Side-chain replacements in a minibinder directed at an XRE family regulator

The target was an XRE family transcriptional regulator from Sphingomonadales, possibly a single domain of it, with the sequence: MRLLTLVERHLKKHGVRPSRFGRVAAGDPRFVFDLRRGREPRATTITRVAGFITAADAQATNLPATSIMDARR

The starting design was a minibinder of 88 residues: QNLANLSRQQKKDLIDNGFDASEILIDVAENPSATSPAQRADALRVAREFLRRLREAGLGDIVRDILDEIREAAESNPLVARFYERLQ

Co-folded model of the target and the binder:
């Protein structure tokens, strides 16, 4: 499965904006946009981003106190 | 300032700031009960300014990526849609 397919599935599943994903997973807000345009990332970057997706999916059930912000008002 | 002569690092910082400004704009629009109208107006003003700077720096492809991301968020949020129109 190509890295782009994994990334796009992750964004859709978690409702994450492409630039935020790129910043957090790859240190580059352009990462997803460059990947969509066909740029090939380095192998170490592929491994790091795939690892980030796996770890984020394992943690998806934990929503700590962020919901206590002014959403109740 | 002459934005055509930015260094590679200055362009990277401008790109990062442009995406940060757009993310703040989307976040304030999606959470209107958590923000004031003045905060939302400021977020729009800041996003417009960074898009202007990016255009002047010759980074029109970045502006397109930022606007496409805002447009995607606008599909499910009318206030984001209003801001998208103001950024065009």
């Amino acid at each position: 499965m190509r890295l782009l397919t994994l990334v796009e599935r992750h964004l859709k599943k978690h409702g994450v904006r492409p630039s935020r994903f790129g910043r957090v997973a790859a240190g580059d807000p352009r990462f997803v946009f460059d990947l969509r345009r066909g740029r090939e990332p380095r192998a170490t970057t592929i491994t790091r981003v795939a690892g980030f997706i796996t770890a984020a999916d394992a943690q998806a059930t934990n929503l700590p106190a962020t919901s206590i912000m002014d959403a109740r008002r | 300032q002459n934005l055509a002569n930015l260094s590679r690092q200055q362009k990277k910082d401008l790109i990062d700031n442009g995406f940060d400004a757009s993310e703040i704009l989307i976040d304030v629009a999606e959470n209107p009960s958590a923000t004031s109208p003045a905060q939302r107006a400021d977020a729009l003003r800041v996003a417009r300014e960074f898009l202007r700077r990016l255009r002047e720096a010759g980074l029109g492809d970045i502006v397109r990526d930022i606007l496409d991301e805002i447009r995607e968020a606008a599909e499910s949020n009318p206030l984001v849609a209003r801001f998208y129109e103001r950024l065009q």

The site was rich in arginine. It comprised target residues P18, S19, R20, R23, R30, F33, D34, R36 and R37 in helices, and R17 and P29 in loops. The binder faced it with helices 1 and 3. Every structure and outcome described here was computed, and none was measured. Each variant was compared with its parent, the best design up to that point.

(1) Predicted affinity following F19V + E72L was far lower. In the parent, binder F19 on helix 1 lay against target S19, P29 and F33, while E72 on helix 3 only grazed target P18 and R36. The variant could not be placed reliably on the target. Valine probably left much of the ring's space unfilled, although the simultaneous loss of an acid near R36 may have contributed. The starting design was retained.

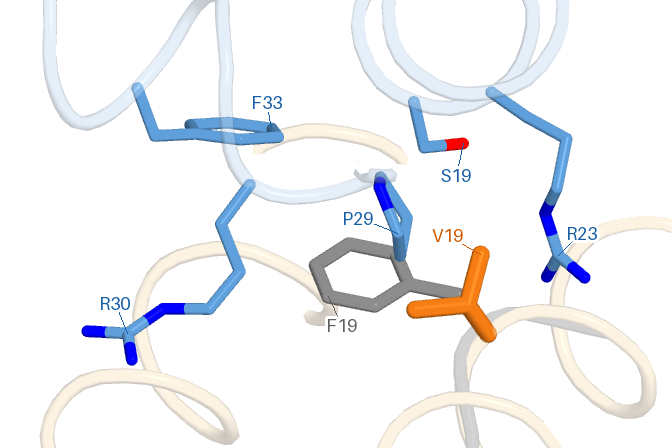
F19V laid onto the parent's pose near target S19, P29 and F33, with the old side chain in gray, the new one in orange and target residues in blue. Here and below, any dashes link polar atoms that lie close in one sampled model; the text goes by what most predictions agree on, which may be fewer bonds.

(2) D20E + E23W registered as making little difference to predicted affinity, and was not adopted. Both helix 1 acids gave up their salt bridges, D20 with target R23 and E23 with target R20. E20 scarcely reached R23, but W23 spread across target S19, R20, R23 and P29 and hydrogen-bonded to S19. Elsewhere, the binder lost the backbone hydrogen bond between D16 and target R23, and the salt bridges from D27 to target R17 and D61 to target R30. The broad indole contact may have offset these losses.

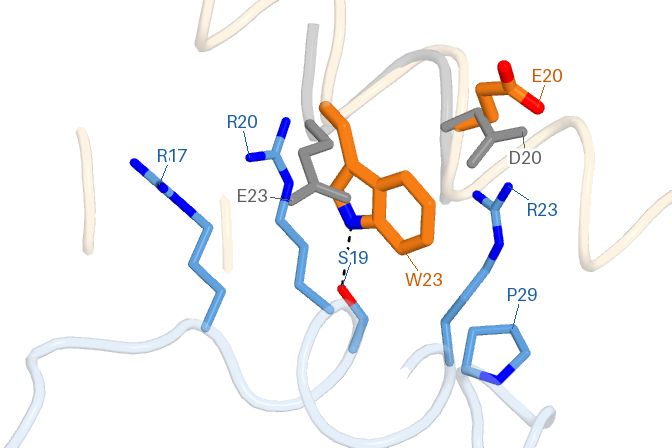
D20E + E23W, shown with target S19, R20, R23 and P29.

(3) In the modelled complex, I15V was roughly affinity-neutral. Neither isoleucine nor valine at this helix 1 position made a persistent contact with the target, so removing one methyl group presumably cost little. The parent kept I15.

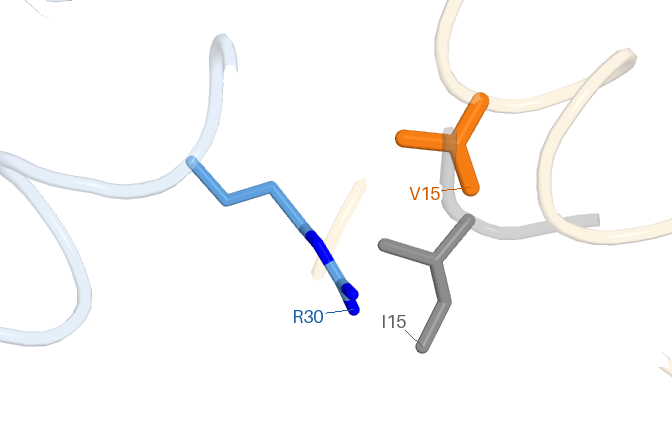
I15V, shown with target R30.

(4) F19Y was predicted to destabilize the complex severely, and was discarded. The binder's phenyl ring had rested against target S19, P29 and F33, whereas the tyrosine variant had no dependable binding position. Only a hydroxyl had been added, which suggested a closely fitted, largely nonpolar spot with no room or hydrogen-bonding partner for it.

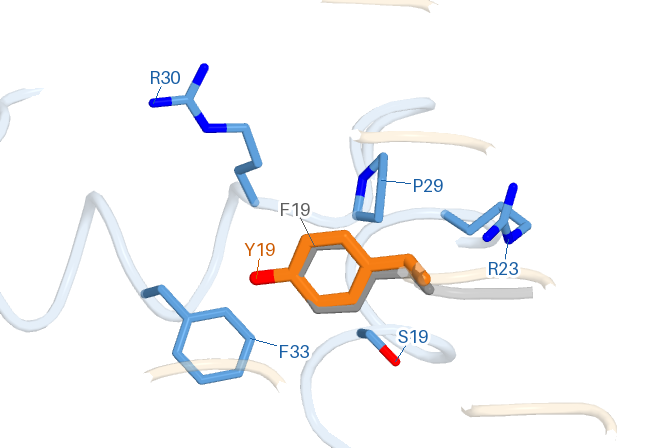
F19Y, shown with target S19, P29, R30 and F33.

(5) With D13Q + I62S included, the binder was expected to outbind its parent. Position 13 on helix 1 had no lasting target contact before or after. On helix 3, I62 had leaned against target R30, which the smaller serine only brushed. R30 gained a contact with binder F19 and lost its salt bridge with binder D61. Removing the bulky isoleucine may have let the arginine settle against the ring, but the two replacements were never separated, so neither could be credited alone. This variant became the parent.

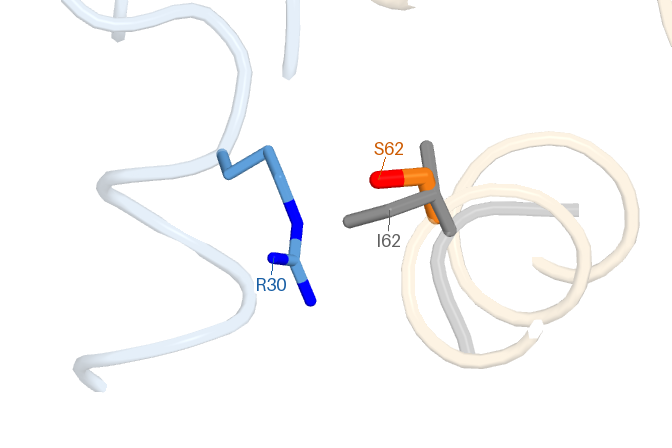
I62S, shown with target R30.

(6) Introducing E69D produced no appreciable shift in computed binding. Binder E69 on helix 3 had touched target R17, P18, S19 and F33, and had hydrogen-bonded to both the backbone and side chain of S19. Aspartate preserved all of this except the P18 contact, which binder E72 took up, while the salt bridge from binder E30 to target R17 lapsed. The shorter carboxylate apparently served S19 about equally well, and E69 was kept.

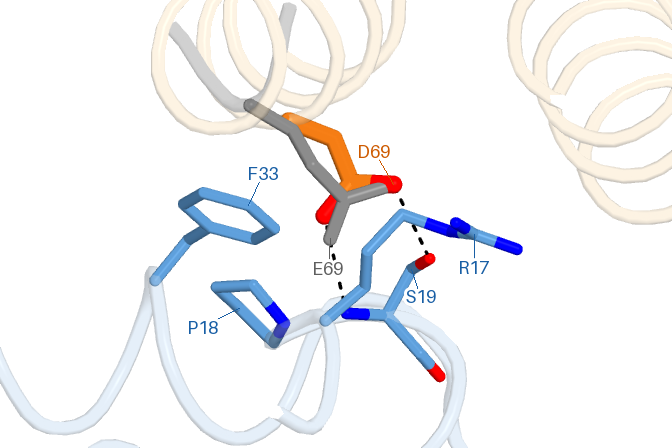
E69D, shown with target R17, P18, S19 and F33.

(7) Predicted affinity after E30Y + D65R fell sharply. In the parent, E30 on helix 1 formed a salt bridge with target R17, and D65 on helix 3 paired with both target R30 and R37 while touching F33. No credible complex emerged for the variant, which was dropped. Placing an arginine between two target arginines was the likelier cause, since the E30 bridge had lapsed harmlessly in variant 6, but an effect of the tyrosine could not be excluded.

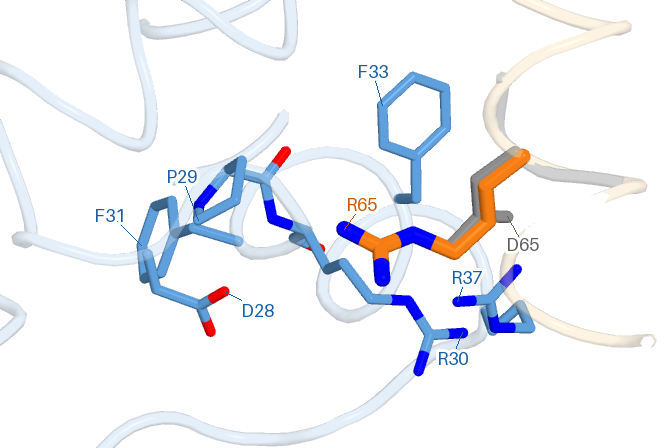
D65R laid onto the parent's pose near target R30, F33 and R37.

(8) D20E + D61W signalled a large loss of predicted affinity and was set aside. Binder D20 had formed a salt bridge with target R23, and D61 on helix 3 had made only marginal contact with target R30. The variant's position on the target was unresolved. Because D20E had been tolerated in variant 2, albeit with a different partner and parent, suspicion fell on the tryptophan, which may have crowded R30 or removed useful negative charge nearby.

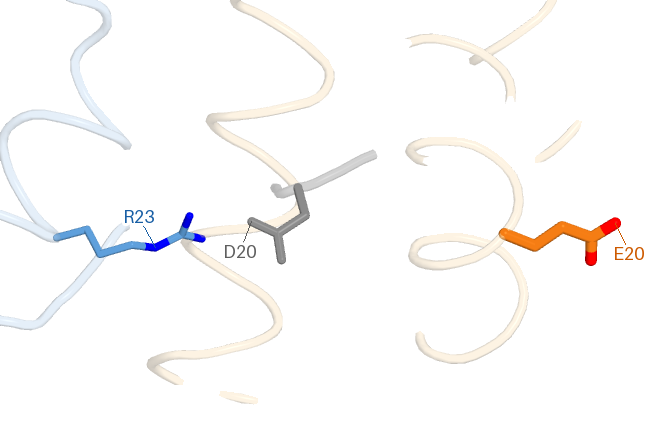
D20E laid onto the parent's pose near target R23.

(9) For the modelled complex, D68E was an affinity-enhancing replacement. Binder D68 on helix 3 had hardly reached target F33, whereas glutamate lay against the ring. The additional methylene probably supplied the reach for this contact while preserving a negative charge suited to the basic site. The variant became the parent, now carrying D13Q + I62S + D68E.

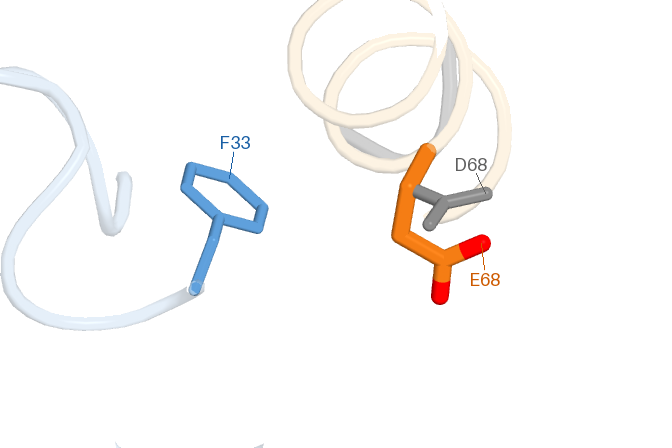
D68E, shown with target F33.

(10) The computed outcome of P32A + D65S was a strongly destabilized complex, and the parent stood. Binder P32 lay in a loop without regular target contact. D65, although close to the like charge of target D34, had bridged target R30 and R37 and touched F33. The variant could not be positioned with any certainty. Serine lacks the charge for either bridge, a plausible explanation, though losing the proline might also have loosened the binder's loop.

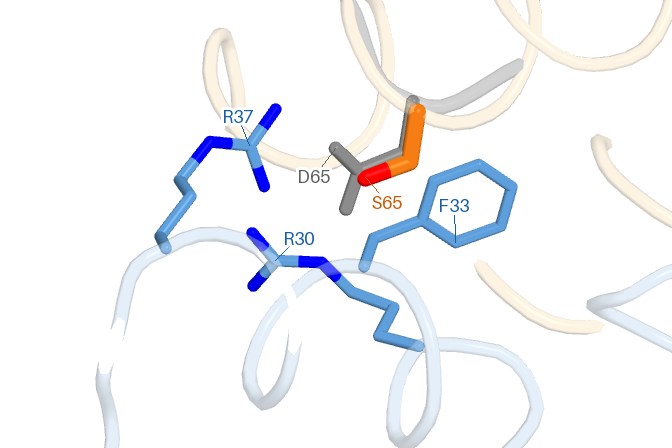
D65S laid onto the parent's pose near target R30, F33 and R37.

(11) Carrying E68N, the binder was expected to fall far short of its parent. Asparagine lost the contact with target F33, and neighbouring binder D65 lost its salt bridge with target R30. Asparagine is about as short as the original aspartate and is also uncharged, so the series at this position suggested that both reach and negative charge mattered. E68 was retained.

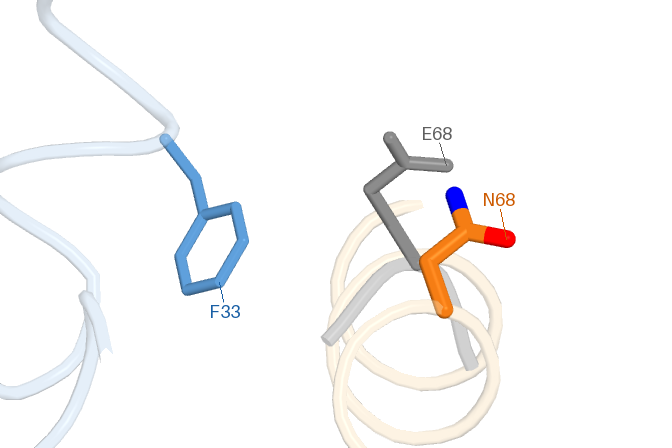
E68N, shown with target F33.

(12) Introducing E23R brought a decline in predicted binding, and it was not carried forward. The salt bridge between binder E23 and target R20 gave way to two positive charges in close proximity. Tryptophan had been accommodated here in variant 2, so the bridge itself seemed replaceable. The penalty more likely arose from repulsion with nothing to compensate for it.

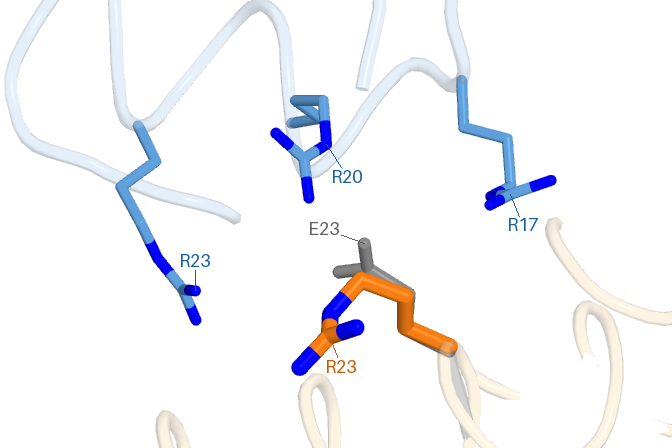
E23R, shown with target R17, R20 and R23.

(13) Computed affinity following D16E was essentially unchanged. Binder D16 on helix 1 had engaged target R23 through a backbone hydrogen bond and a salt bridge. Glutamate kept the hydrogen bond but exchanged the bridge for a contact with target P29. The trade appeared to be an even one, and D16 stayed.

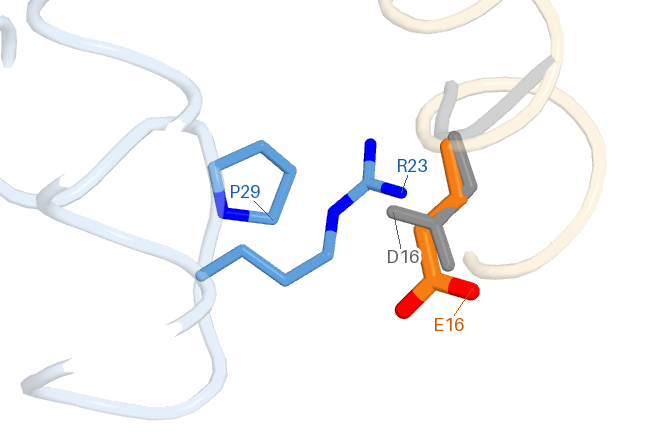
D16E, shown with target R23 and P29.

(14) R64E + E69W pointed to a steep drop in predicted affinity and was rejected. Binder R64 on helix 3 had sat near the like charge of target R37, so an acid there might have been favourable in itself. E69, however, had fitted among target R17, P18, S19 and F33, with hydrogen bonds to S19. The variant yielded no trustworthy arrangement of the two chains. A bulky indole that could not accept those bonds was the more probable cause, and any effect of R64E remained hidden.

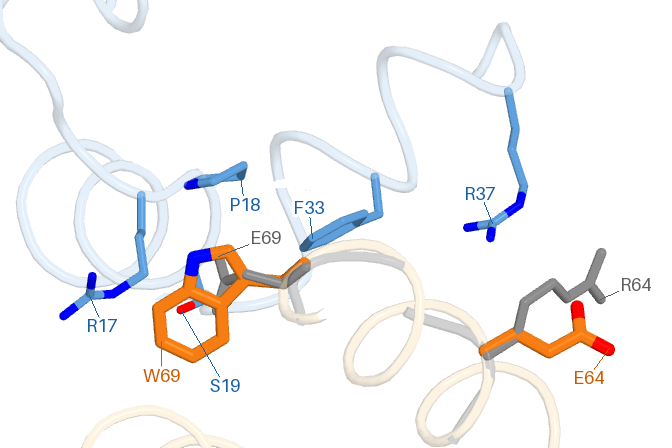
R64E + E69W laid onto the parent's pose near target R17, S19, F33 and R37.

(15) In the modelled complex, D65E + E72Q was a strongly affinity-reducing combination, and it was abandoned. Binder D65 had paired with target R30 and R37, and in this parent E72 formed a salt bridge with target R36. No well-defined binding mode was found for the variant. Glutamate preserved the charge at position 65 but may have been too long for the double bridge, while glutamine removed the charge facing R36. Either could have accounted for the result.

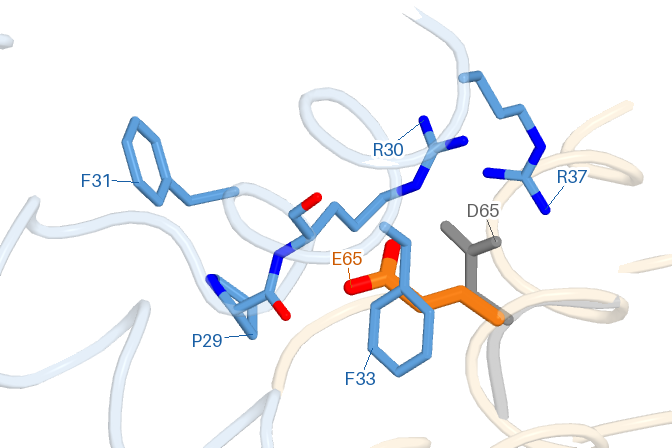
D65E laid onto the parent's pose near target R30, F33 and R37.

(16) E69Q was predicted to destabilize the complex, and the parent was kept. Glutamine still touched target R17, P18 and F33 and made both hydrogen bonds to S19, although its close packing with that serine was lost. Binder E23 also gained a hydrogen bond to S19. These small shifts did not readily explain the decline. Since aspartate had been tolerated, the negative charge itself probably helped, strengthening the hydrogen bonds and complementing nearby R17.

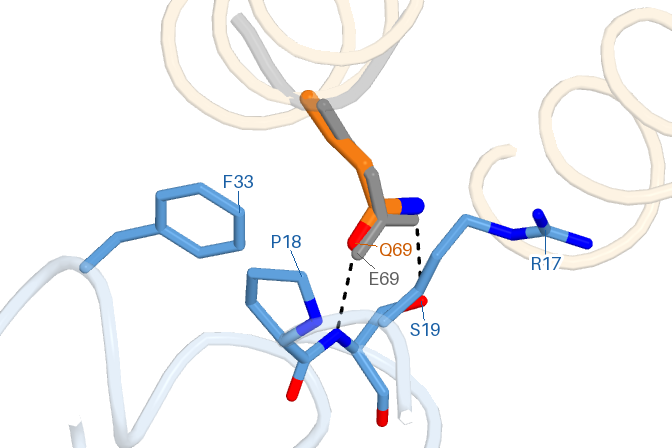
E69Q, shown with target R17, P18, S19 and F33.

(17) With D61K present, the binder was expected to underperform its parent by a wide margin. Binder D61 had only skimmed target R30, yet the lysine variant had no reliable placement, so direct contacts explained little. Lysine may have been repelled by target R30 and R37. Together with variant 8, this suggested that a small acid suited the position even without a salt bridge, and D61 was retained.

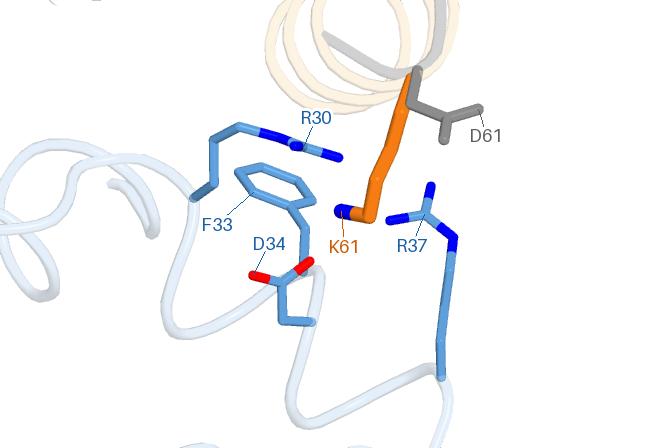
D61K laid onto the parent's pose near target R30, F33, D34 and R37.

(18) Introducing F19W + E72T led to a large decline in computed binding, and the parent was again kept. Binder W19 still met target S19, P29 and F33 but lacked the contact that phenylalanine had made with R30. Threonine lost the salt bridge from E72 to target R36 and made no sustained contact of its own. Binder D65 also lost its bridge to R30. The larger ring may have disturbed that arginine, but its effect could not be separated from the loss of the acid.

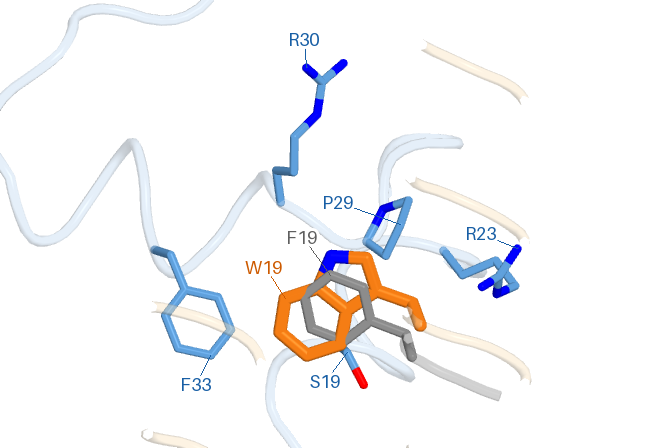
F19W, shown with target S19, P29, R30 and F33.

The best design overall was variant 9, which carried D13Q + I62S + D68E and was predicted to bind far better than the starting design. Its interface was modelled with confidence, and in it binder S62 hydrogen-bonded to target R30, against which binder I15 also rested. Its sequence was: QNLANLSRQQKKQLIDNGFDASEILIDVAENPSATSPAQRADALRVAREFLRRLREAGLGDSVRDILEEIREAAESNPLVARFYERLQ

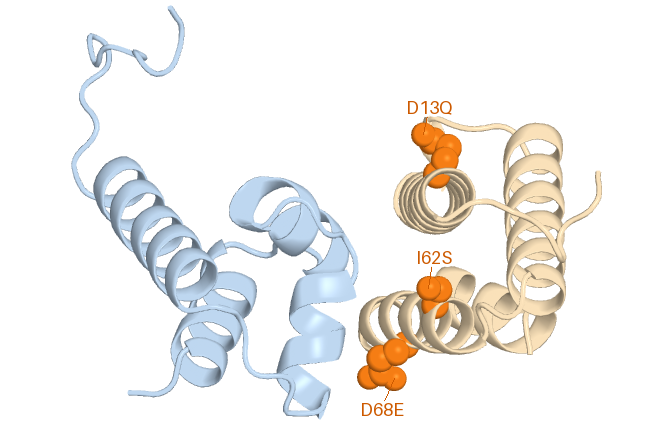
The whole final complex, with the target in pale blue, the binder in pale orange and the side chains that differ from the start as orange spheres.

Taken together, the predictions favoured an acidic binder face built around one closely fitted aromatic residue. Phenylalanine was preferred at binder position 19, against target S19, P29, R30 and F33. Every variant that replaced it fared far worse, although only tyrosine was tested alone. On helix 3, position 68 called for glutamate to reach target F33, and position 69 for a carboxylate of either length to hydrogen-bond to target S19. Aspartate at 65, between target R30 and R37, and glutamate at 72, opposite target R36, also appeared worth preserving, though both were only altered alongside other residues. Serine at 62 was favoured together with glutamine at 13.

The helix 1 acids facing target R17, R20 and R23 appeared more forgiving, since individual salt bridges could be lost or traded for packing at little predicted cost. The models disfavoured new positive charge at binder positions 23 and 61, and probably 65, neutral amides at 68 and 69, and, less certainly, tryptophan at 61 or 69.